The target is a protein containing a DOD-type homing endonuclease domain, and the sequence here may cover just one domain. The site is mostly loops, flanked by a strand and helices, and mixes basic and hydrophobic side chains.

Target sequence: MNKAYVLGALHDGVFRRKTCRIVQKEYEYIKLLQDGIQSLGQKAWIYQEGSSRNLFVVEFSRSFLSGFEVSTQQEKTDYIRGYFDADGGISRNPDVRYYLYFAQKDLADLKQVRKYLMELSMKCGVIHNPSRSTDPNYWRFYVKAESYEHFAQVVGSWHPVKRQFLRMKI

Starting minibinder, 79 residues: MVELLKATENKSLYKYTSKKGKVYYGKVEISEPDVVNVYLLDAETGGKPKFKSKKDRIDAYFAFYEAYDAWQNIKNKNF

Predicted complex (target, then binder):
Amino acid sequence: MNKAYVLGALHDGVFRRKTCRIVQKEYEYIKLLQDGIQSLGQKAWIYQEGSSRNLFVVEFSRSFLSGFEVSTQQEKTDYIRGYFDADGGISRNPDVRYYLYFAQKDLADLKQVRKYLMELSMKCGVIHNPSRSTDPNYWRFYVKAESYEHFAQVVGSWHPVKRQFLRMKI
Amino acid sequence: MVELLKATENKSLYKYTSKKGKVYYGKVEISEPDVVNVYLLDAETGGKPKFKSKKDRIDAYFAFYEAYDAWQNIKNKNF
């Protein structure tokens, strides 16, 4: 666990005035984040939210990432892994074709993760909006099939659910 | 099977025929370099198509996405 990974995982996170928060359905993943952030010397706390209290949140100080920028190849790899684990898509339905994607509202942010993947020699498709009539700010790109094994080996996943699907489909 | 029907500088139109013979159309519009909008179109109404399953929708979408990608490779090689 490192700052680059946590920064990647924050892309659908909520920024408050002094804190950051990451919201997930899987408690095991939120616990992994808490443990990792605390191992780096930053206090982090977990709580529940949602109408049925079925969402888990980890929250920590914005100062944890203050002045941090992704620069090395390893940091880019860790950033992509965090991004994938928090917001990445992988087919979980065996009746549909295998796919692996990144999606975000912020187009510039999505372009950056796509650029990092290409620097790691991953083949990526064009950025597209599959739902423009219903959501004009939903951007997505796929990792191309020829790069699925390379993605699994180099980037992989620490997410307890996604890592299983990533390895089973390759 | 996917066919390119028409292309301009910023738009391309495709026809997809599924293995079961159902026909769909797809339009791709370039928003900026490496960024596009993809529209699935019903063959009869020109509006949003209805799919019997998630699999059918995903197969159609990927057919158009991959056809656009192949067309870009051909166009770039020729110029």

All structures and effects on binding here are computational judgments of a modelled interface, and none is measured.

At the start, binder Asp34, Val36 and Val38 run along target Ile127 and Asn129, pairing backbone to backbone. The binder's helix lays Tyr61, Phe62 and Tyr65 around target Tyr142, while binder Glu32, Glu66 and Asp69 form salt bridges. Each trial makes one or more swaps in the template, meaning the best design so far.

Trial 1, N37M in the fourth strand, is computed to be neutral. The asparagine rests against target Arg132, and methionine also reaches target Asn129 and Trp139. Binder Val36 and Val38 lose their backbone bonds to Asn129, however, which may cancel the gain. The template stays.

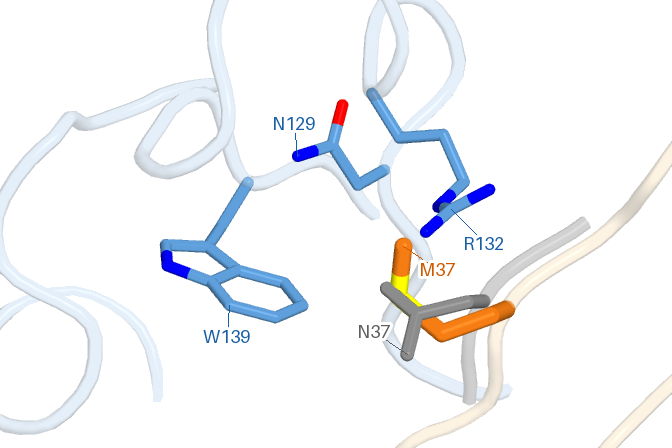
N37M beside target Asn129, Arg132 and Trp139, with the old side chain gray, the new one orange and target residues blue. These views use one predicted model apiece and draw its polar contacts as dashes; the description keeps to bonds found in a majority of the models.

Trial 2 pairs Y61S and E66D in the helix and performs about like the template in silico. Serine keeps target Pro130, bonding to its backbone, but gives up the ring's contacts with target His128 and Tyr142. Aspartate preserves the salt bridge to target Arg97 and adds a hydrogen bond to neighboring Tyr98. Gains and losses seem to balance, and neither swap is kept.

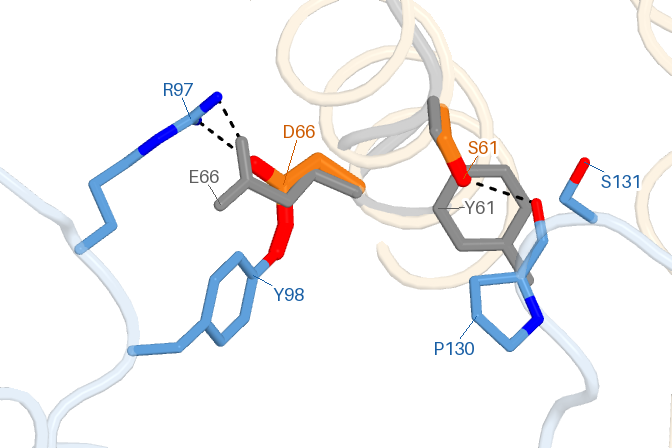
Y61S and E66D near target Arg97, Tyr98 and Pro130, with the old binder laid onto the new pose.

Trial 3, E32W with D34V, is expected to reduce affinity sharply. Binder Glu32, in the third strand, normally pairs with target Lys111, and Asp34 in the following loop bonds to the backbone of target Ile127. With both acids replaced by hydrophobes, the binder cannot be placed reliably. Lost charge pairing is a plausible cause.

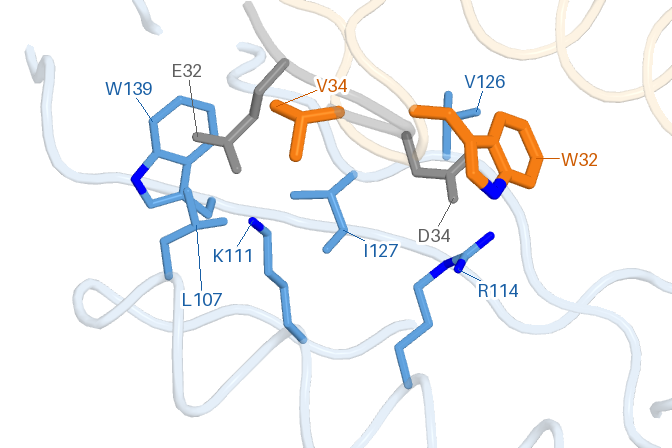
E32W and D34V with target Lys111, Arg114 and Ile127.

In trial 4, the helix swap Y65K is computed to be unfavorable. The tyrosine lies against target Gly125, Val126, His128 and Tyr142 and hydrogen-bonds to the Val126 backbone. Lysine yields no dependable pose, and its positive charge may suit this basic surface poorly.

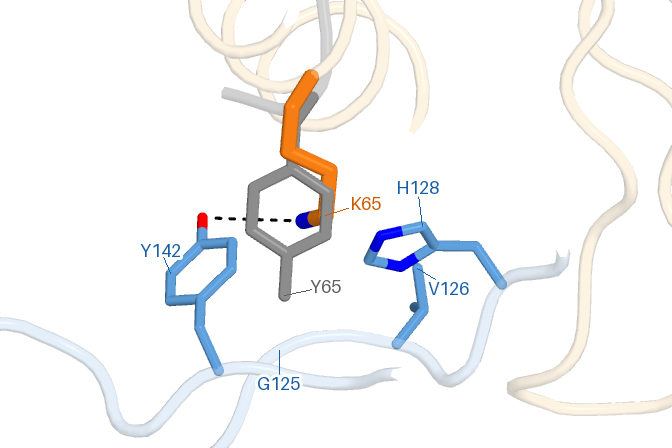
Y65K with target Gly125, Val126, His128 and Tyr142.

Trial 5, E32Y alone, underperforms badly in silico. The binder's placement is again uncertain. Tyrosine cannot replace the salt bridge to target Lys111, so this single swap suggests that the acid matters, although the added bulk could contribute.

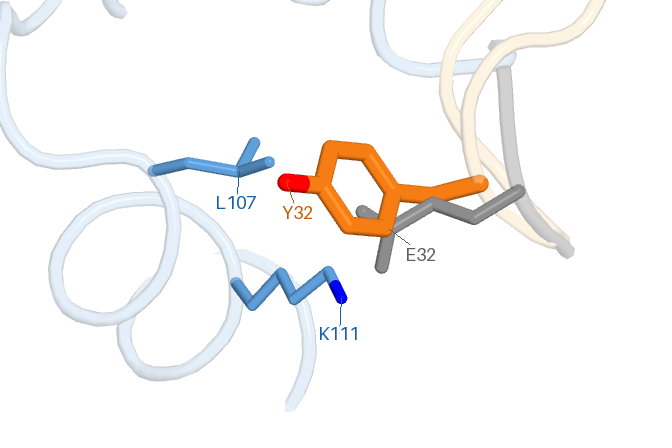
E32Y laid onto the earlier design's pose, near target Leu107 and Lys111.

Trial 6 combines E32P with Y61I and is expected to hurt greatly. No clear binding mode emerges. Proline removes the same acid and fits strands poorly, while isoleucine replaces the ring that meets target His128, Pro130 and Tyr142. Their shares of the damage cannot be separated.

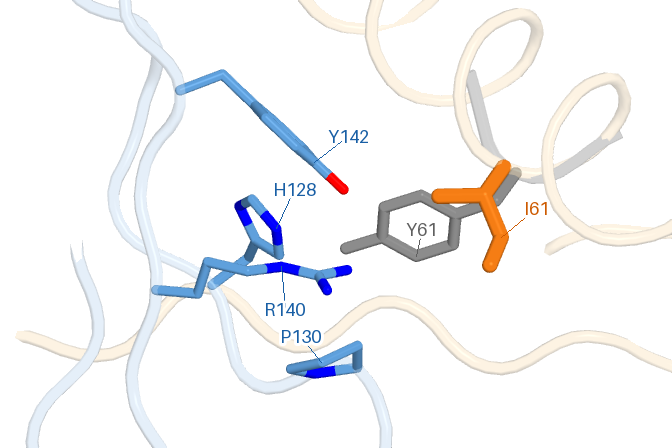
Y61I laid onto the earlier design's pose, near target His128, Pro130 and Tyr142.

Trial 7, D34L with V36E, is computed to be strongly unfavorable. In the template, binder Val36 sits on target Val126 and His128 within the paired strand. The variant has no trustworthy pose, but a charge in that snug position and the loss of the loop's aspartate could each be costly.

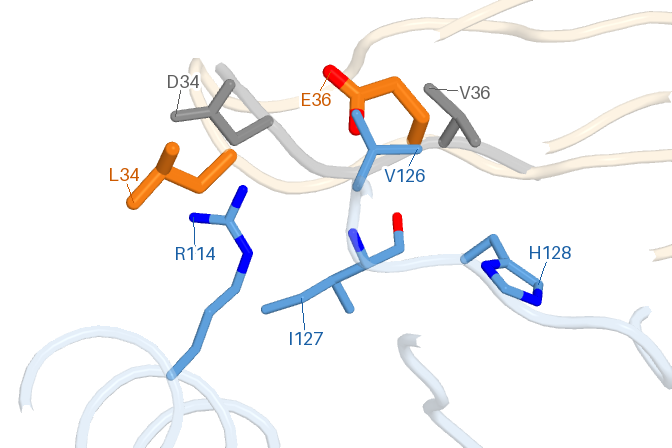
D34L and V36E with target Arg114, Val126, Ile127 and His128.

D34I and F62I, in trial 8, are expected to reduce affinity substantially. Besides the aspartate, the binder loses a helix phenylalanine that nestles among target Arg97, Tyr99 and Tyr142. Isoleucine may be a poor substitute for that flat ring, though the complex is too uncertain to show it.

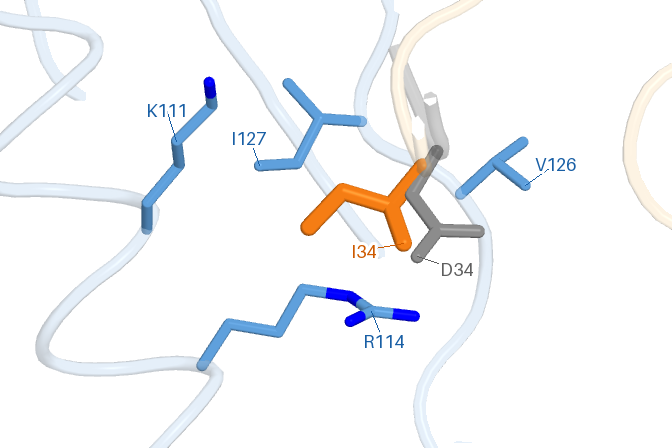
D34I with target Lys111, Arg114, Val126 and Ile127.

Trial 9, K54H with Y65A in the helix, underperforms in silico. Binder Lys54 has no consistent partner at this stage, whereas alanine removes the tyrosine's packing and its bond to target Val126. That loss is a reasonable suspect, but there is no reliable pose to check.

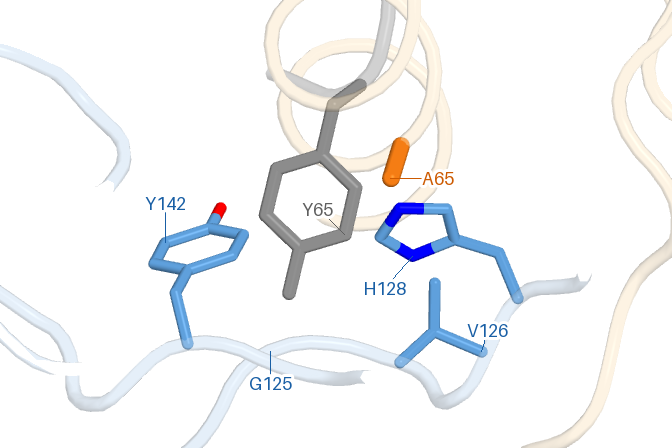
Y65A with target Gly125, Val126, His128 and Tyr142.

Trial 10 makes the helix swaps D59R, F62W and Y65H, which together are expected to hurt. Binder Asp59 has no regular contact here, but arginine adds positive charge near a basic site just as both rings touching target Tyr142 change. The docking is unresolved, and so is the cause.

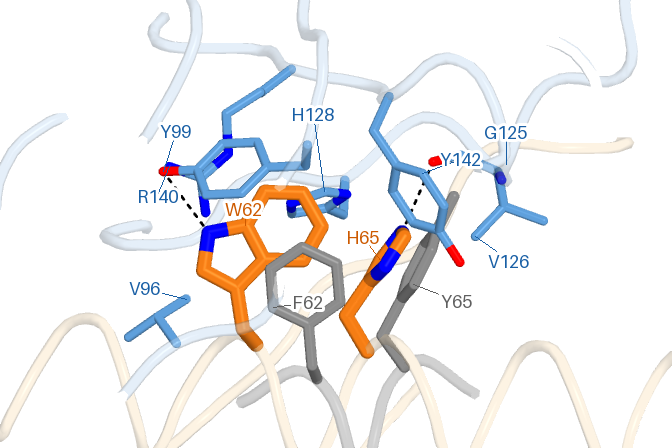
F62W and Y65H with target Tyr99, Val126, His128 and Tyr142.

Trial 11, F64M in the helix, outperforms the template by a wide margin in silico. Neither side chain touches the target consistently, and the binder's strand even loses its backbone bonds to target Asn129 and its packing on target His128. The contacts do not explain the gain. This design becomes the template.

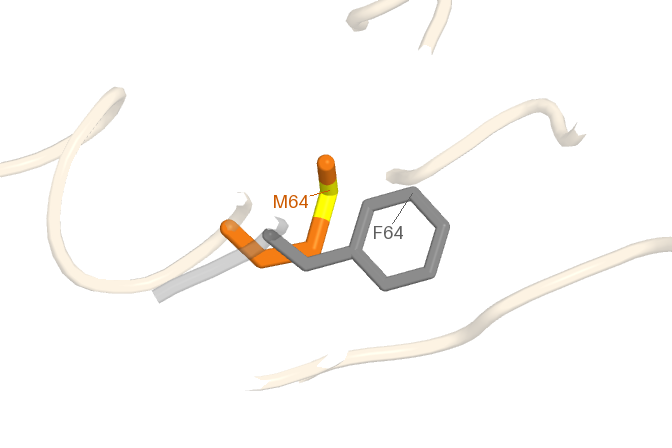
F64M, with no target residue close enough to be drawn.

Trial 12, I58V with N76K in the helix, is expected to enhance affinity. Valine keeps the isoleucine's contacts with target Val96 and Arg97 and adds target Tyr99, while position 76 stays clear of the interface. The smaller hydrophobe may seat better against this loop, though it is not tested alone. Both swaps carry forward.

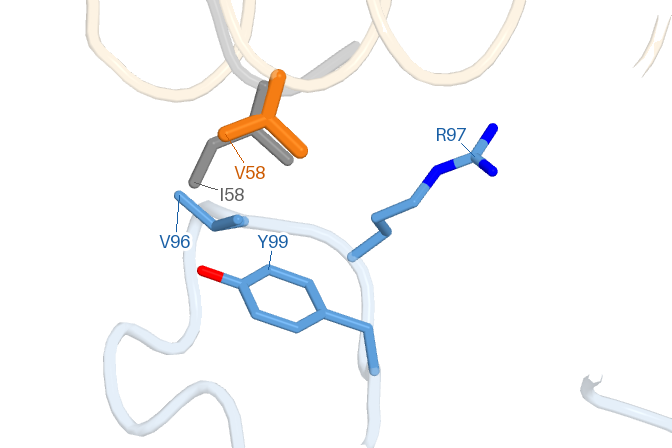
I58V with target Val96, Arg97 and Tyr99.

Trial 13 brings L4I, S12A and Y65Q, and the set is computed to be favorable. The first two, in the first and second strands, make no lasting target contact. Binder Tyr65 by now rests only on target His128 and Tyr142, and glutamine instead meets target Gly125 and bonds to the Val126 backbone. A neutral amide plausibly suits that exposed backbone, but the credit belongs to the set. Elsewhere, binder Lys48 gains a hydrogen bond to target Ser133, and binder Glu66 loses its bridge to target Arg97. All three swaps join the template.

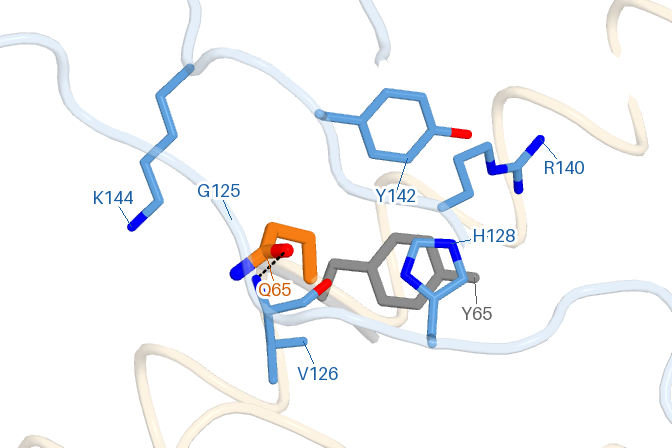
Y65Q with target Gly125, Val126, His128 and Tyr142.

In trial 14, D59Y is expected to reduce affinity. In the current template this aspartate forms a salt bridge with target Arg97. Tyrosine leans on that arginine and bonds to its backbone, but the charge pair disappears, as does the hold that binder Lys54 now has on target Val96 and Tyr99. New bonds to target Asn129 apparently fail to compensate.

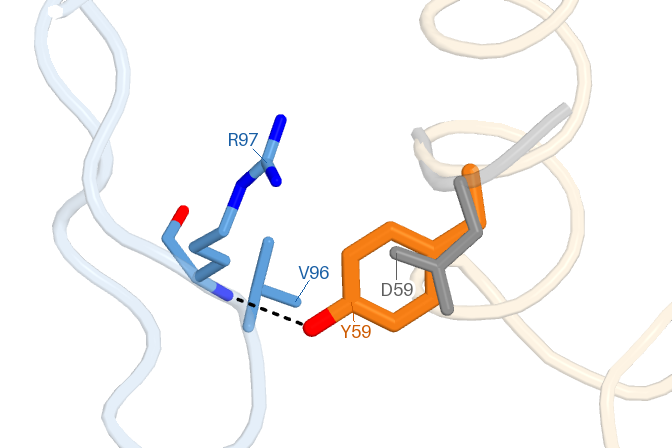
D59Y with target Val96 and Arg97.

Trial 15, V58P with F62K, is computed to be highly unfavorable. Both original side chains press against target Arg97 and Tyr99. Proline only grazes Tyr99 and may distort the helix, and lysine finds no stable partner. Binder Lys19 also ends up near the like-charged Arg97.

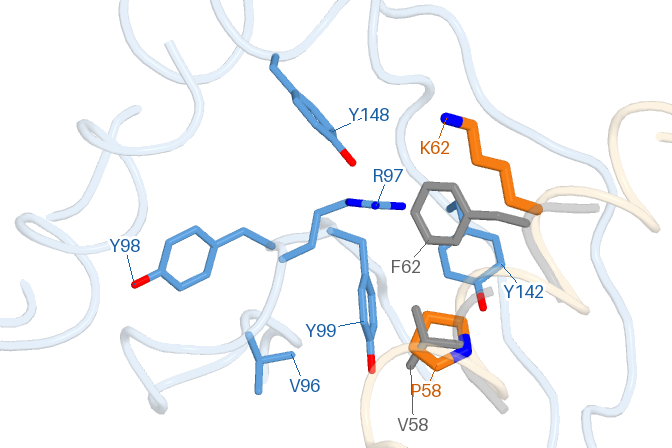
V58P and F62K with target Val96, Arg97, Tyr99 and Tyr142.

Trial 16, F62E alone, underperforms severely in silico. Glutamate makes a salt bridge with target Arg97 and bonds to the backbone there and at Tyr98. Yet the ring's packing on target Tyr99 and Tyr142 is gone, along with binder Lys54's contacts. Even beside an arginine, this spot appears to value aromatic packing above charge pairing.

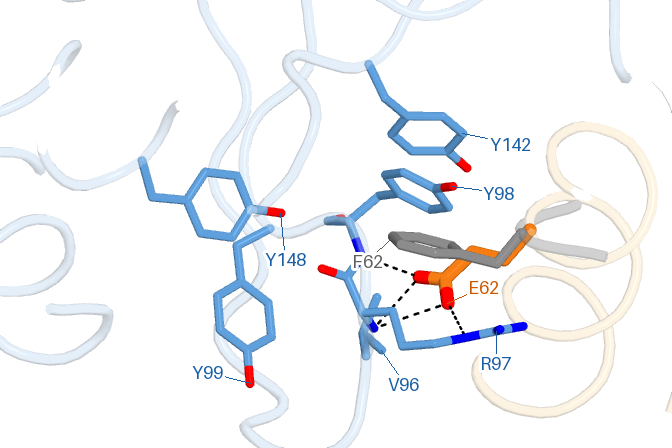
F62E with target Arg97, Tyr98, Tyr99 and Tyr142.

Together, D34F, K48T and F62D in trial 17 are expected to hurt a great deal. Phenylalanine at 34 keeps the backbone bond to target Ile127 but forfeits the salt bridge the aspartate now makes with target Arg114. Threonine, in a loop, lets go of target Ser133, and aspartate at 62 touches only target Tyr98. Any of these losses could contribute.

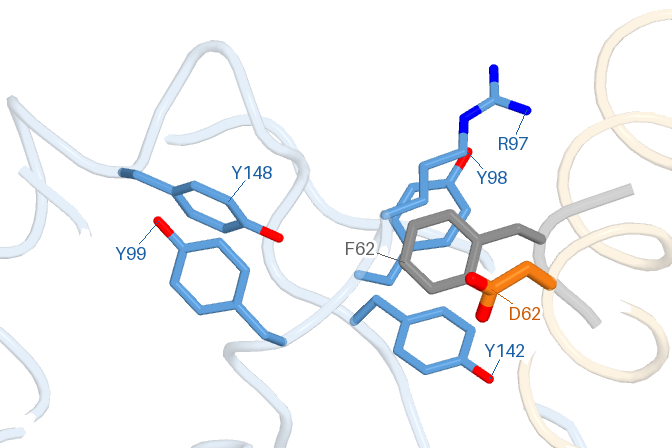
F62D with target Arg97, Tyr98, Tyr99 and Tyr142.

Trial 18, V35F in the fourth strand, is expected to reduce affinity steeply. Valine fits among target Leu107, Ile127 and Trp139, and with phenylalanine no convincing complex is predicted. The ring is probably too large for this hydrophobic niche.

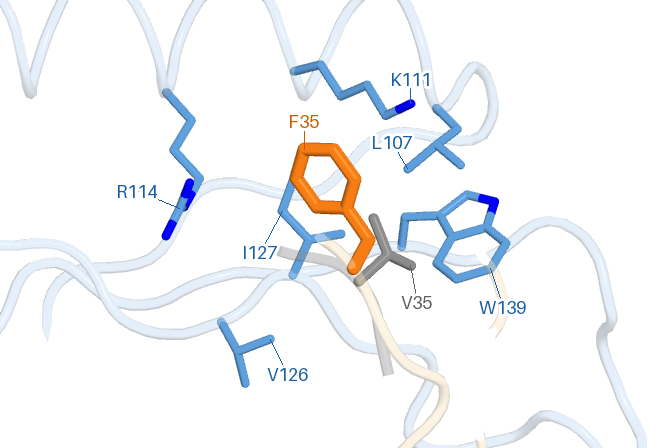
V35F with target Leu107, Ile127 and Trp139.

The best design is the template from trial 13, which carries L4I, S12A, I58V, F64M, Y65Q and N76K and far outperforms the start in silico. Its interface is confidently predicted, and in it binder Met64 does lie against target Val126 and His128.

Final sequence: MVEILKATENKALYKYTSKKGKVYYGKVEISEPDVVNVYLLDAETGGKPKFKSKKDRVDAYFAMQEAYDAWQNIKKKNF

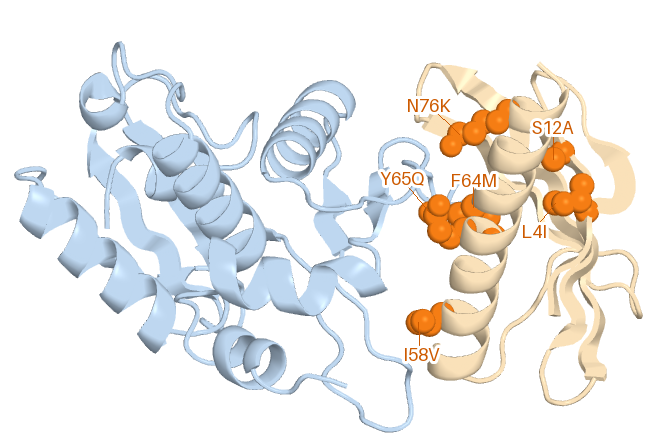
The final complex, with the target pale blue, the binder pale orange and side chains that differ from the start as orange spheres.

For this target, the predictions favor a binder that pairs its backbone with target Ile127 and sets a helix across the neighboring loops. On the binder, the packing comes from compact hydrophobes at 35, 36 and 58, phenylalanine at 62 and methionine at 64. Tyr61 packs too, although serine is tolerated there alongside E66D. Position 65 appears to suit a neutral side chain able to bond to the backbone of target Val126. Around this core, binder acids at 32, 34, 59 and 69 meet target Lys111, Arg114, Arg97 and Lys144 respectively, though 34 is never swapped alone and 69 is untested. The predictions argue against trading the tested acids for uncharged bulk, enlarging position 35, or placing a charge at 62 or a lysine at 65.